# Reading a minibinder interface on D-aminoacyl-tRNA deacylase

The starting design is a 74-residue minibinder that lays its fifth strand alongside a strand of its target, D-aminoacyl-tRNA deacylase, pairing with it through backbone hydrogen bonds.

Target sequence: MLALVQRVCEARVVVEGEVVGRIGRGLLVFLCAERGDTEAEGERLLVKLLKLRIFADAQGRMNRSVQDVGGGLLIVSQFTLAADASGGNRPSFSGAAAPADGLRLYEVFVRGARALHPEVESGQFGADMQVHLVNDGPVTVPLRIVPTALPV

Starting binder sequence: GRKYVVVVAAADPDDNSPVLKPSAEVEMPSDELTLSGTFDFAGRTFSISVRVKRLPDDPNGRRRTTQWIKYKGF

A model of the two together, with the target as the first chain:
């Protein structure tokens, strides 16, 4: 499972002229389920995301998590994180989970985040989304969790 | 030039222009950069447009950018 985490001063998702999710200070999280992912990869990625120390402490050092600062999470589906250009000039997205699995794993991830963190907002899976953000830094962290066992 | 990490892959299918990938660093030749591309997924064609604008630095010299990302699909 892939995520791209951006530290933001603010972010919002707009669908058909309406704001469907908004945060102030916090993390904008783009999320893509990969083929073969289960809920376990989402849970492991979520725990890592919540503990990521990329907020400044009193000395200006990145020693605080989003949980420590009481920041928001805005979670947005983004299949283009699975982009692979190794096979030619045009990127392939074949590593992304099929839409039905992508939706299921996205919903489980968002529900898990709401169980563990007080301010959680989301985009709308499959919608035409406009994402607006103001980077804080910028600080951008790519994350990937892979299944620990492969089918024989 | 000033480098930024962009959120989405943008590809130009017709030339050798820089291809933006998730987490890719991109030099901004000016205070604003617009990137776009089309790609196929699950038997459908999608389009993505990313606009990055440089904002004034904060009082502590931190660099700030605004990003606007328009895409159709998942």

Binder residues 65 to 71 run along the target from Asn135 back to Met129. Nearby, the binder's Phe39, Phe41, Phe46 and Phe74 gather around target Phe79. All structures here, and all verdicts on binding, come from computation rather than measurement. Each variant is made from the baseline, the best design so far.

## The pairing strand and its surroundings

What happens when L55F and F74I are made together? The variant is predicted to bind far worse. Binder Leu55 only grazes target Val134, whereas the terminal Phe74 nestles against target Phe79, Pro99 and Phe125. Losing that ring is the likelier cause, but the variant has no reliable modelled pose and neither mutation is isolated.

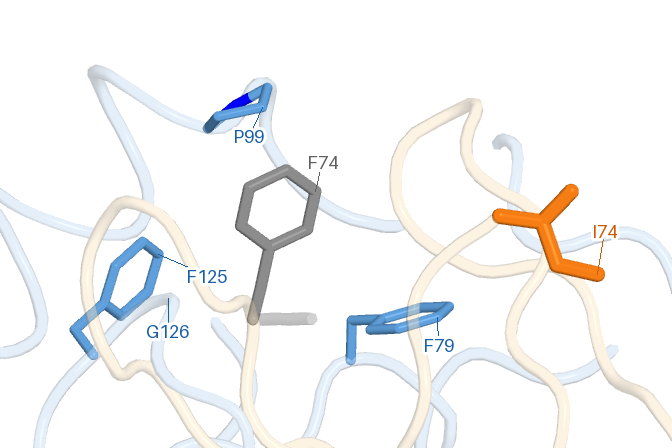
F74I is overlaid on the baseline pose near target Phe79, Pro99 and Phe125, with the old side chain gray, the new one orange and the target blue. Throughout, dashed lines are the polar contacts of just the one model drawn; some don't hold up in repeat predictions, and the text doesn't count them.

How does Q67R, in the pairing strand, fare? It underperforms badly in silico. Binder Gln67 pairs with and rests against target Leu133, and hydrogen-bonds to Asn135. The arginine variant cannot be placed with confidence; a longer, charged side chain may suit this partly nonpolar spot poorly.

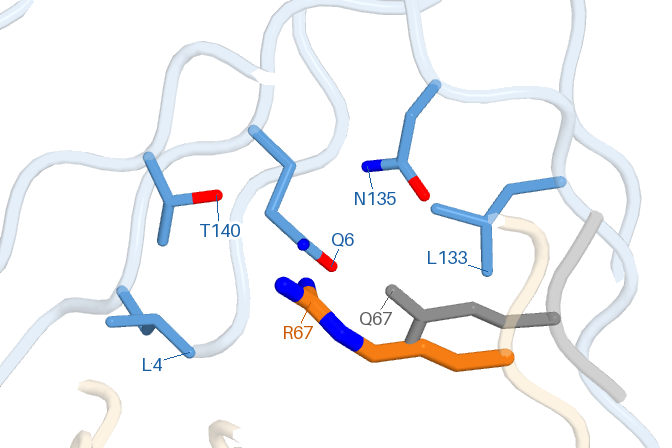
Q67R is overlaid on the baseline pose beside target Leu133 and Asn135.

What about S23V with L55I? This variant is expected to be a weaker binder. Ser23, in the binder's second strand, lies against target Pro142, while loop residue Leu55 is peripheral. Both replacements branch close to the backbone, but without a trustworthy pose the contacts offer no explanation.

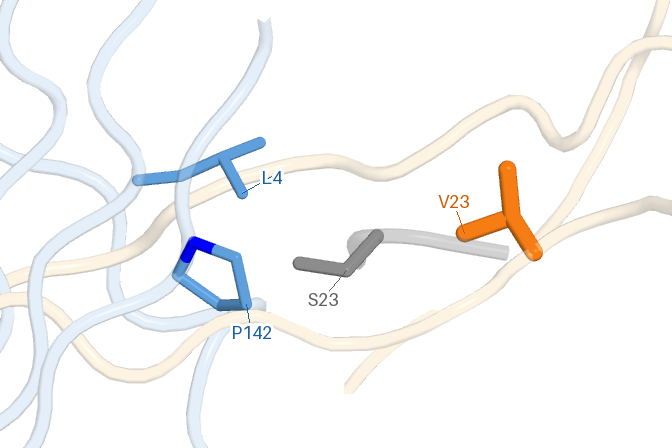
S23V is overlaid on the baseline pose near target Leu4 and Pro142.

Where do K72I and F74N lead? Predicted binding falls sharply, and the pose becomes uncertain. Binder Lys72 lies against target Asp128, so the pair puts a greasy group beside an acid and a polar amide in Phe74's hydrophobic site. Either mismatch could contribute.

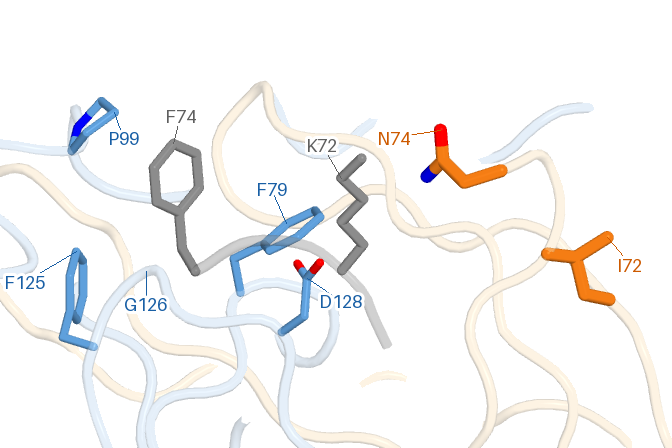
F74N and K72I are overlaid on the baseline pose near target Phe79, Phe125 and Asp128.

What if L55F is paired with F74Y? The variant is predicted to bind worse, with no dependable pose. The loss is smaller than with L55F and F74I, suggesting that target Phe79, Pro99 and Phe125 prefer an aromatic partner. The remaining penalty could come from tyrosine's hydroxyl or from L55F.

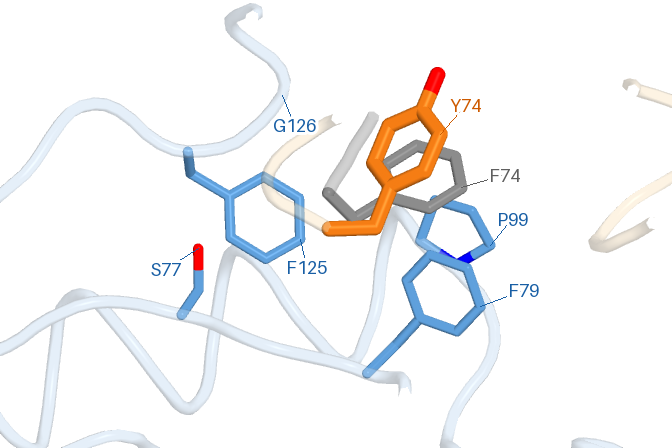
F74Y is shown with target Phe79, Pro99 and Phe125.

How does the loop mutation R62W turn out? It is expected to give a much weaker binder. Binder Arg62 sits near the like-charged target Arg7 but forms a salt bridge with Asp136. No clear pose emerges with tryptophan, whose bulk and lack of charge may cost more than any relief from repulsion.

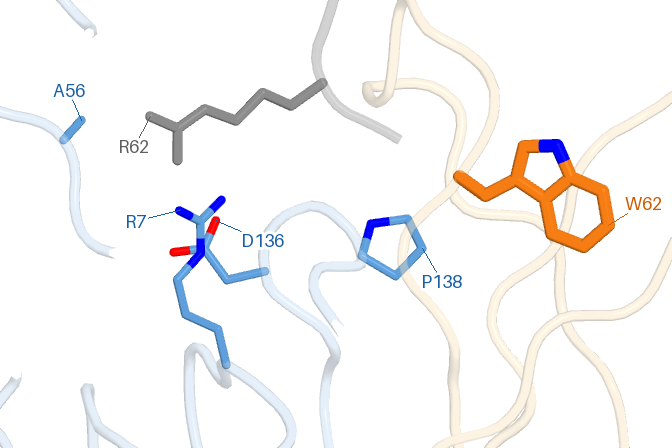
R62W is overlaid on the baseline pose near target Arg7 and Asp136.

What do Y71Q and K72R do together? Predicted binding is about the same, so the baseline stays. Binder Gln71 keeps tyrosine's hydrogen bonds to the backbones of target Ser77 and Met129, and trades its packing for a hydrogen bond to Gln78. Binder Arg72 forms a salt bridge with target Asp128 and reaches Gly126 and Ala127. Elsewhere, binder Phe41 meets target Pro99 and binder Trp68 leaves target Gln130. Gains and losses may cancel.

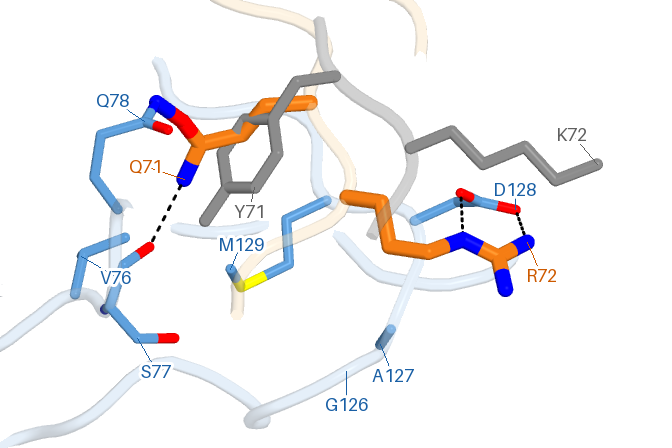
Y71Q and K72R are shown with target Ser77, Gln78, Asp128 and Met129.

And K72F alone? It underperforms in silico. The pose is unsettled, but a phenyl ring offers target Asp128 neither an opposite charge nor a hydrogen bond, which suggests that this position favors a polar side chain.

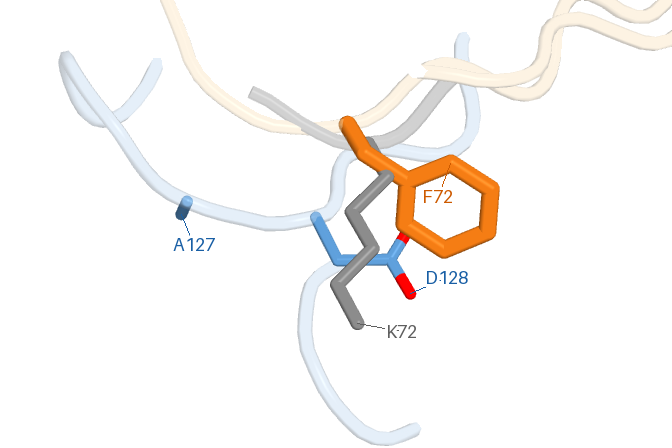
K72F is shown beside target Ala127 and Asp128.

What follows from V8F with K72T? The variant is predicted to bind better and becomes the baseline. Binder Thr72 hydrogen-bonds to target Asp128, where lysine simply rested. In a binder loop, Phe8 brushes target Thr80, whereas valine had no steady contact. Binder Val5 shifts from target Thr140 to Pro138, while binder Val7 loses target Leu4 and binder Arg63 loses its backbone bond to target Gly137. Neither mutation can take sole credit.

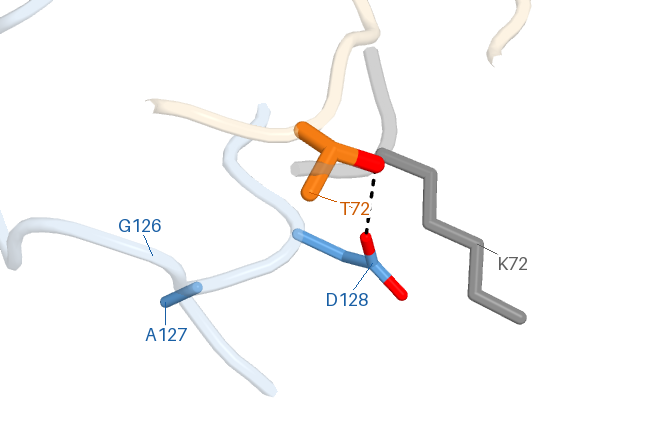
K72T is shown with target Gly126, Ala127 and Asp128.

## The first strand

What does V7N do to this baseline? It outperforms it in silico and is carried forward. Binder Val7 leans on target Gln6 and Phe30, while asparagine only skims Leu4, Gln6, Leu133 and Thr140. An amide may suit this partly polar patch, though such light contacts do not explain the gain.

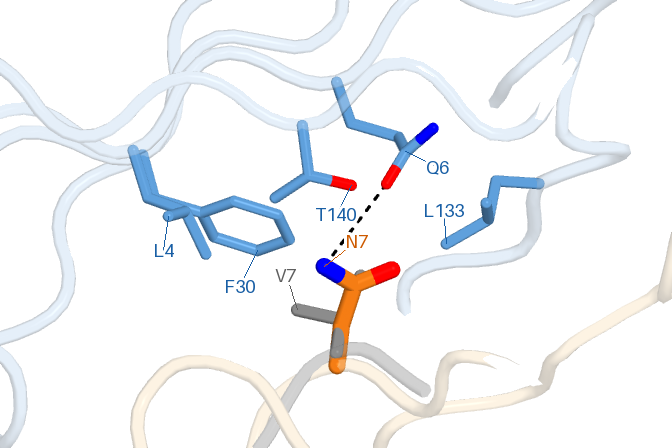
V7N is shown among target Leu4, Gln6, Phe30, Leu133 and Thr140.

How does N7A compare? It is expected to be a weaker binder, so Asn7 stays. Alanine makes only glancing contact with target Leu4, Gln6 and Phe30. Farther off, binder Thr66 loses hydrogen bonds to target His132 and Leu133, while binder Trp68 gains one to target Gln130, so the effect may be partly indirect.

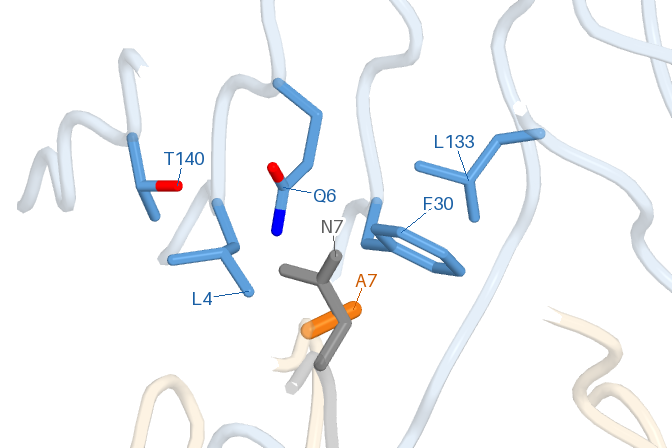
N7A is shown near target Leu4, Gln6 and Phe30.

## Along the pairing strand, from loop to loop

What is the effect of R64D? Predicted binding is far worse, with no credible pose. Binder Arg64, just before the pairing strand, has only faint contact with target Cys9, Asn135 and Gly137. Those contacts explain little, although the new negative charge might be repelled by target Asp136.

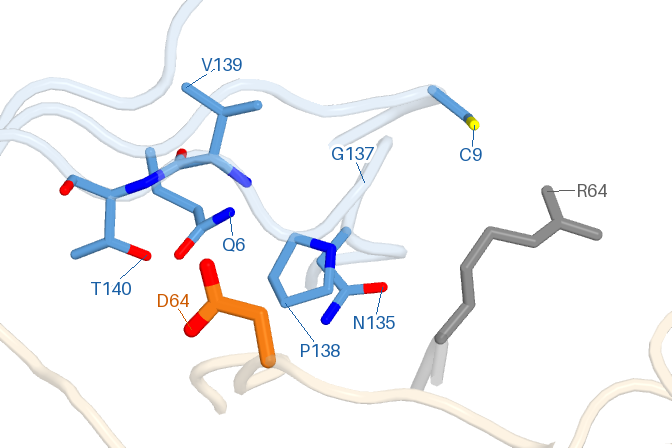
R64D is overlaid on the baseline pose near target Cys9, Asn135 and Gly137.

What about F74S at the end of the chain? It underperforms by a wide margin in silico and cannot be reliably placed. In the baseline, binder Phe74 makes a backbone hydrogen bond to target Phe79 and fits against Phe79, Pro99, Phe125 and Gly126. This mutation isolates position 74, and serine is probably too small and polar for the site.

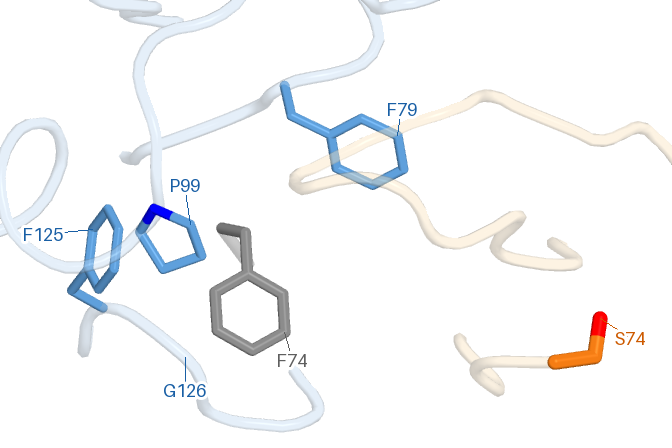
F74S is overlaid on the baseline pose near target Phe79, Pro99 and Phe125.

How do D40K and I69L fare together? The pair is predicted to bind worse. Binder residue 40, in the third strand, grazes target Phe93 either way. Like isoleucine, binder Leu69 meets target Phe30 and pairs with Val131. Binder Phe41 does lose contact with target Phe93, which may matter, but the responsible mutation is unknown.

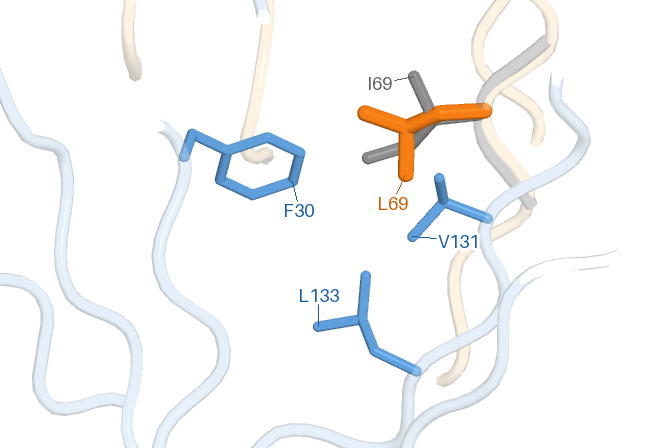
I69L is shown with target Phe30, Val131 and Leu133.

## Across the binder's sheet

What does I48L, in the fourth strand, change? It is expected to give a stronger binder and joins the baseline. Binder Ile48 just reaches target Gln78, and leucine brushes Thr80 as well. Its different branching may fit better, though the contacts are too slight to say.

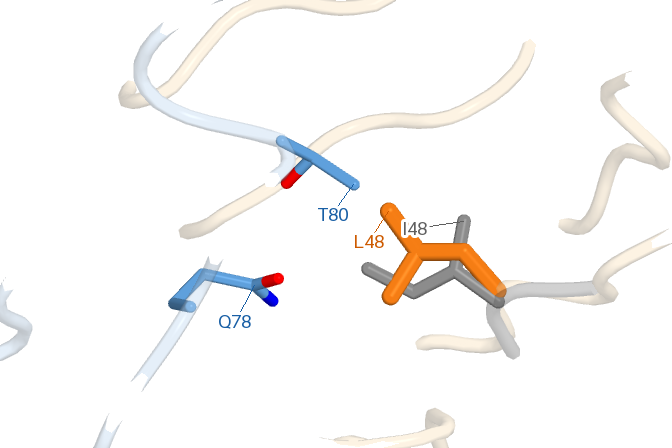
I48L is shown beside target Gln78 and Thr80.

What if L48M is combined with Q67R? The variant is predicted to bind far worse, and its placement is uncertain. Binder Leu48 touches the target lightly, whereas Gln67 pairs with and lies against target Leu133. Since Q67R alone causes a large predicted loss in the starting design, it is the main suspect; methionine's effect is unresolved.

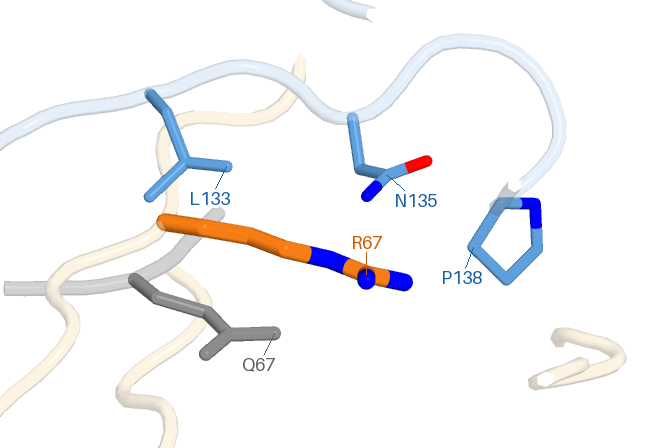
Q67R is shown with target Leu133, Asn135 and Pro138.

How does N7A behave with Leu48 in place? It underperforms heavily in silico, and the baseline stands. Binder Asn7 now hydrogen-bonds to target Gln6, a bond alanine exchanges for contact with Phe30. Binder Tyr71 also gains target Phe30, but binder Leu20 and Phe39 lose target Ala83 and Pro91, respectively. The missing hydrogen bond may explain the steeper fall here.

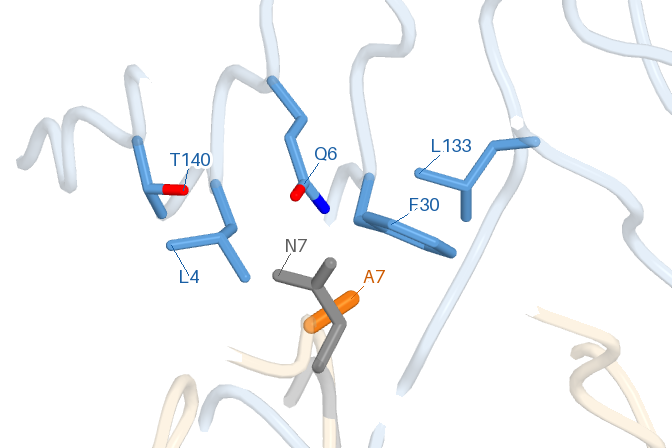
N7A is shown among target Leu4, Gln6, Phe30, Leu133 and Thr140.

## The whole interface

The best design carries V7N, V8F, I48L and K72T. It is predicted to bind far better than the start, and its interface is modelled with confidence.

Final binder sequence: GRKYVVNFAAADPDDNSPVLKPSAEVEMPSDELTLSGTFDFAGRTFSLSVRVKRLPDDPNGRRRTTQWIKYTGF

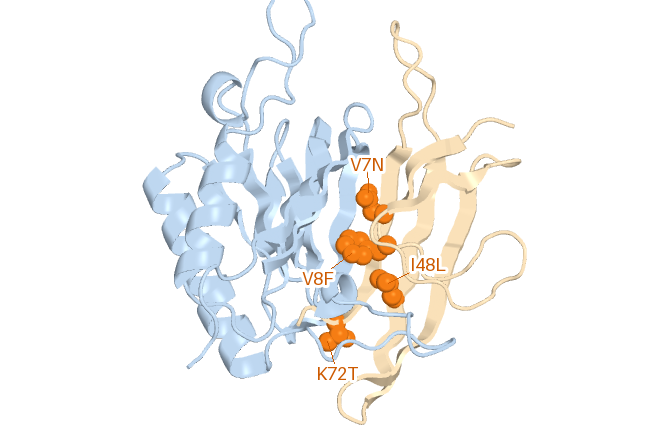
The final complex shows the target in pale blue and the binder in pale orange, with side chains that differ from the start as orange spheres.

The predictions favor a binder that pairs with the target's Met129 to Asn135 strand through the backbones of binder positions 65, 67, 69 and 71. Glutamine suits position 67, and 71 takes tyrosine or, alongside Arg72, glutamine.

They also favor aromatic rings against the target's hydrophobic patches. Binder Phe74 fills the site formed by target Phe79, Pro99 and Phe125, while binder Phe39, Phe41 and Phe46 together cover target Phe79, Pro91 and Phe93. In the final model, binder Phe8 lies against target Leu4, Phe30, Gln78 and Leu81. Leucine is preferred to isoleucine at binder position 48.

Polar target residues call for polar partners: binder Asn7 for target Gln6, and a side chain such as Thr72 for target Asp128. The predictions support keeping binder Arg62 and Arg64, and weigh against tryptophan at 62, aspartate at 64, arginine at 67, phenylalanine at 72, a small nonpolar residue at 7 and loss of the ring at 74.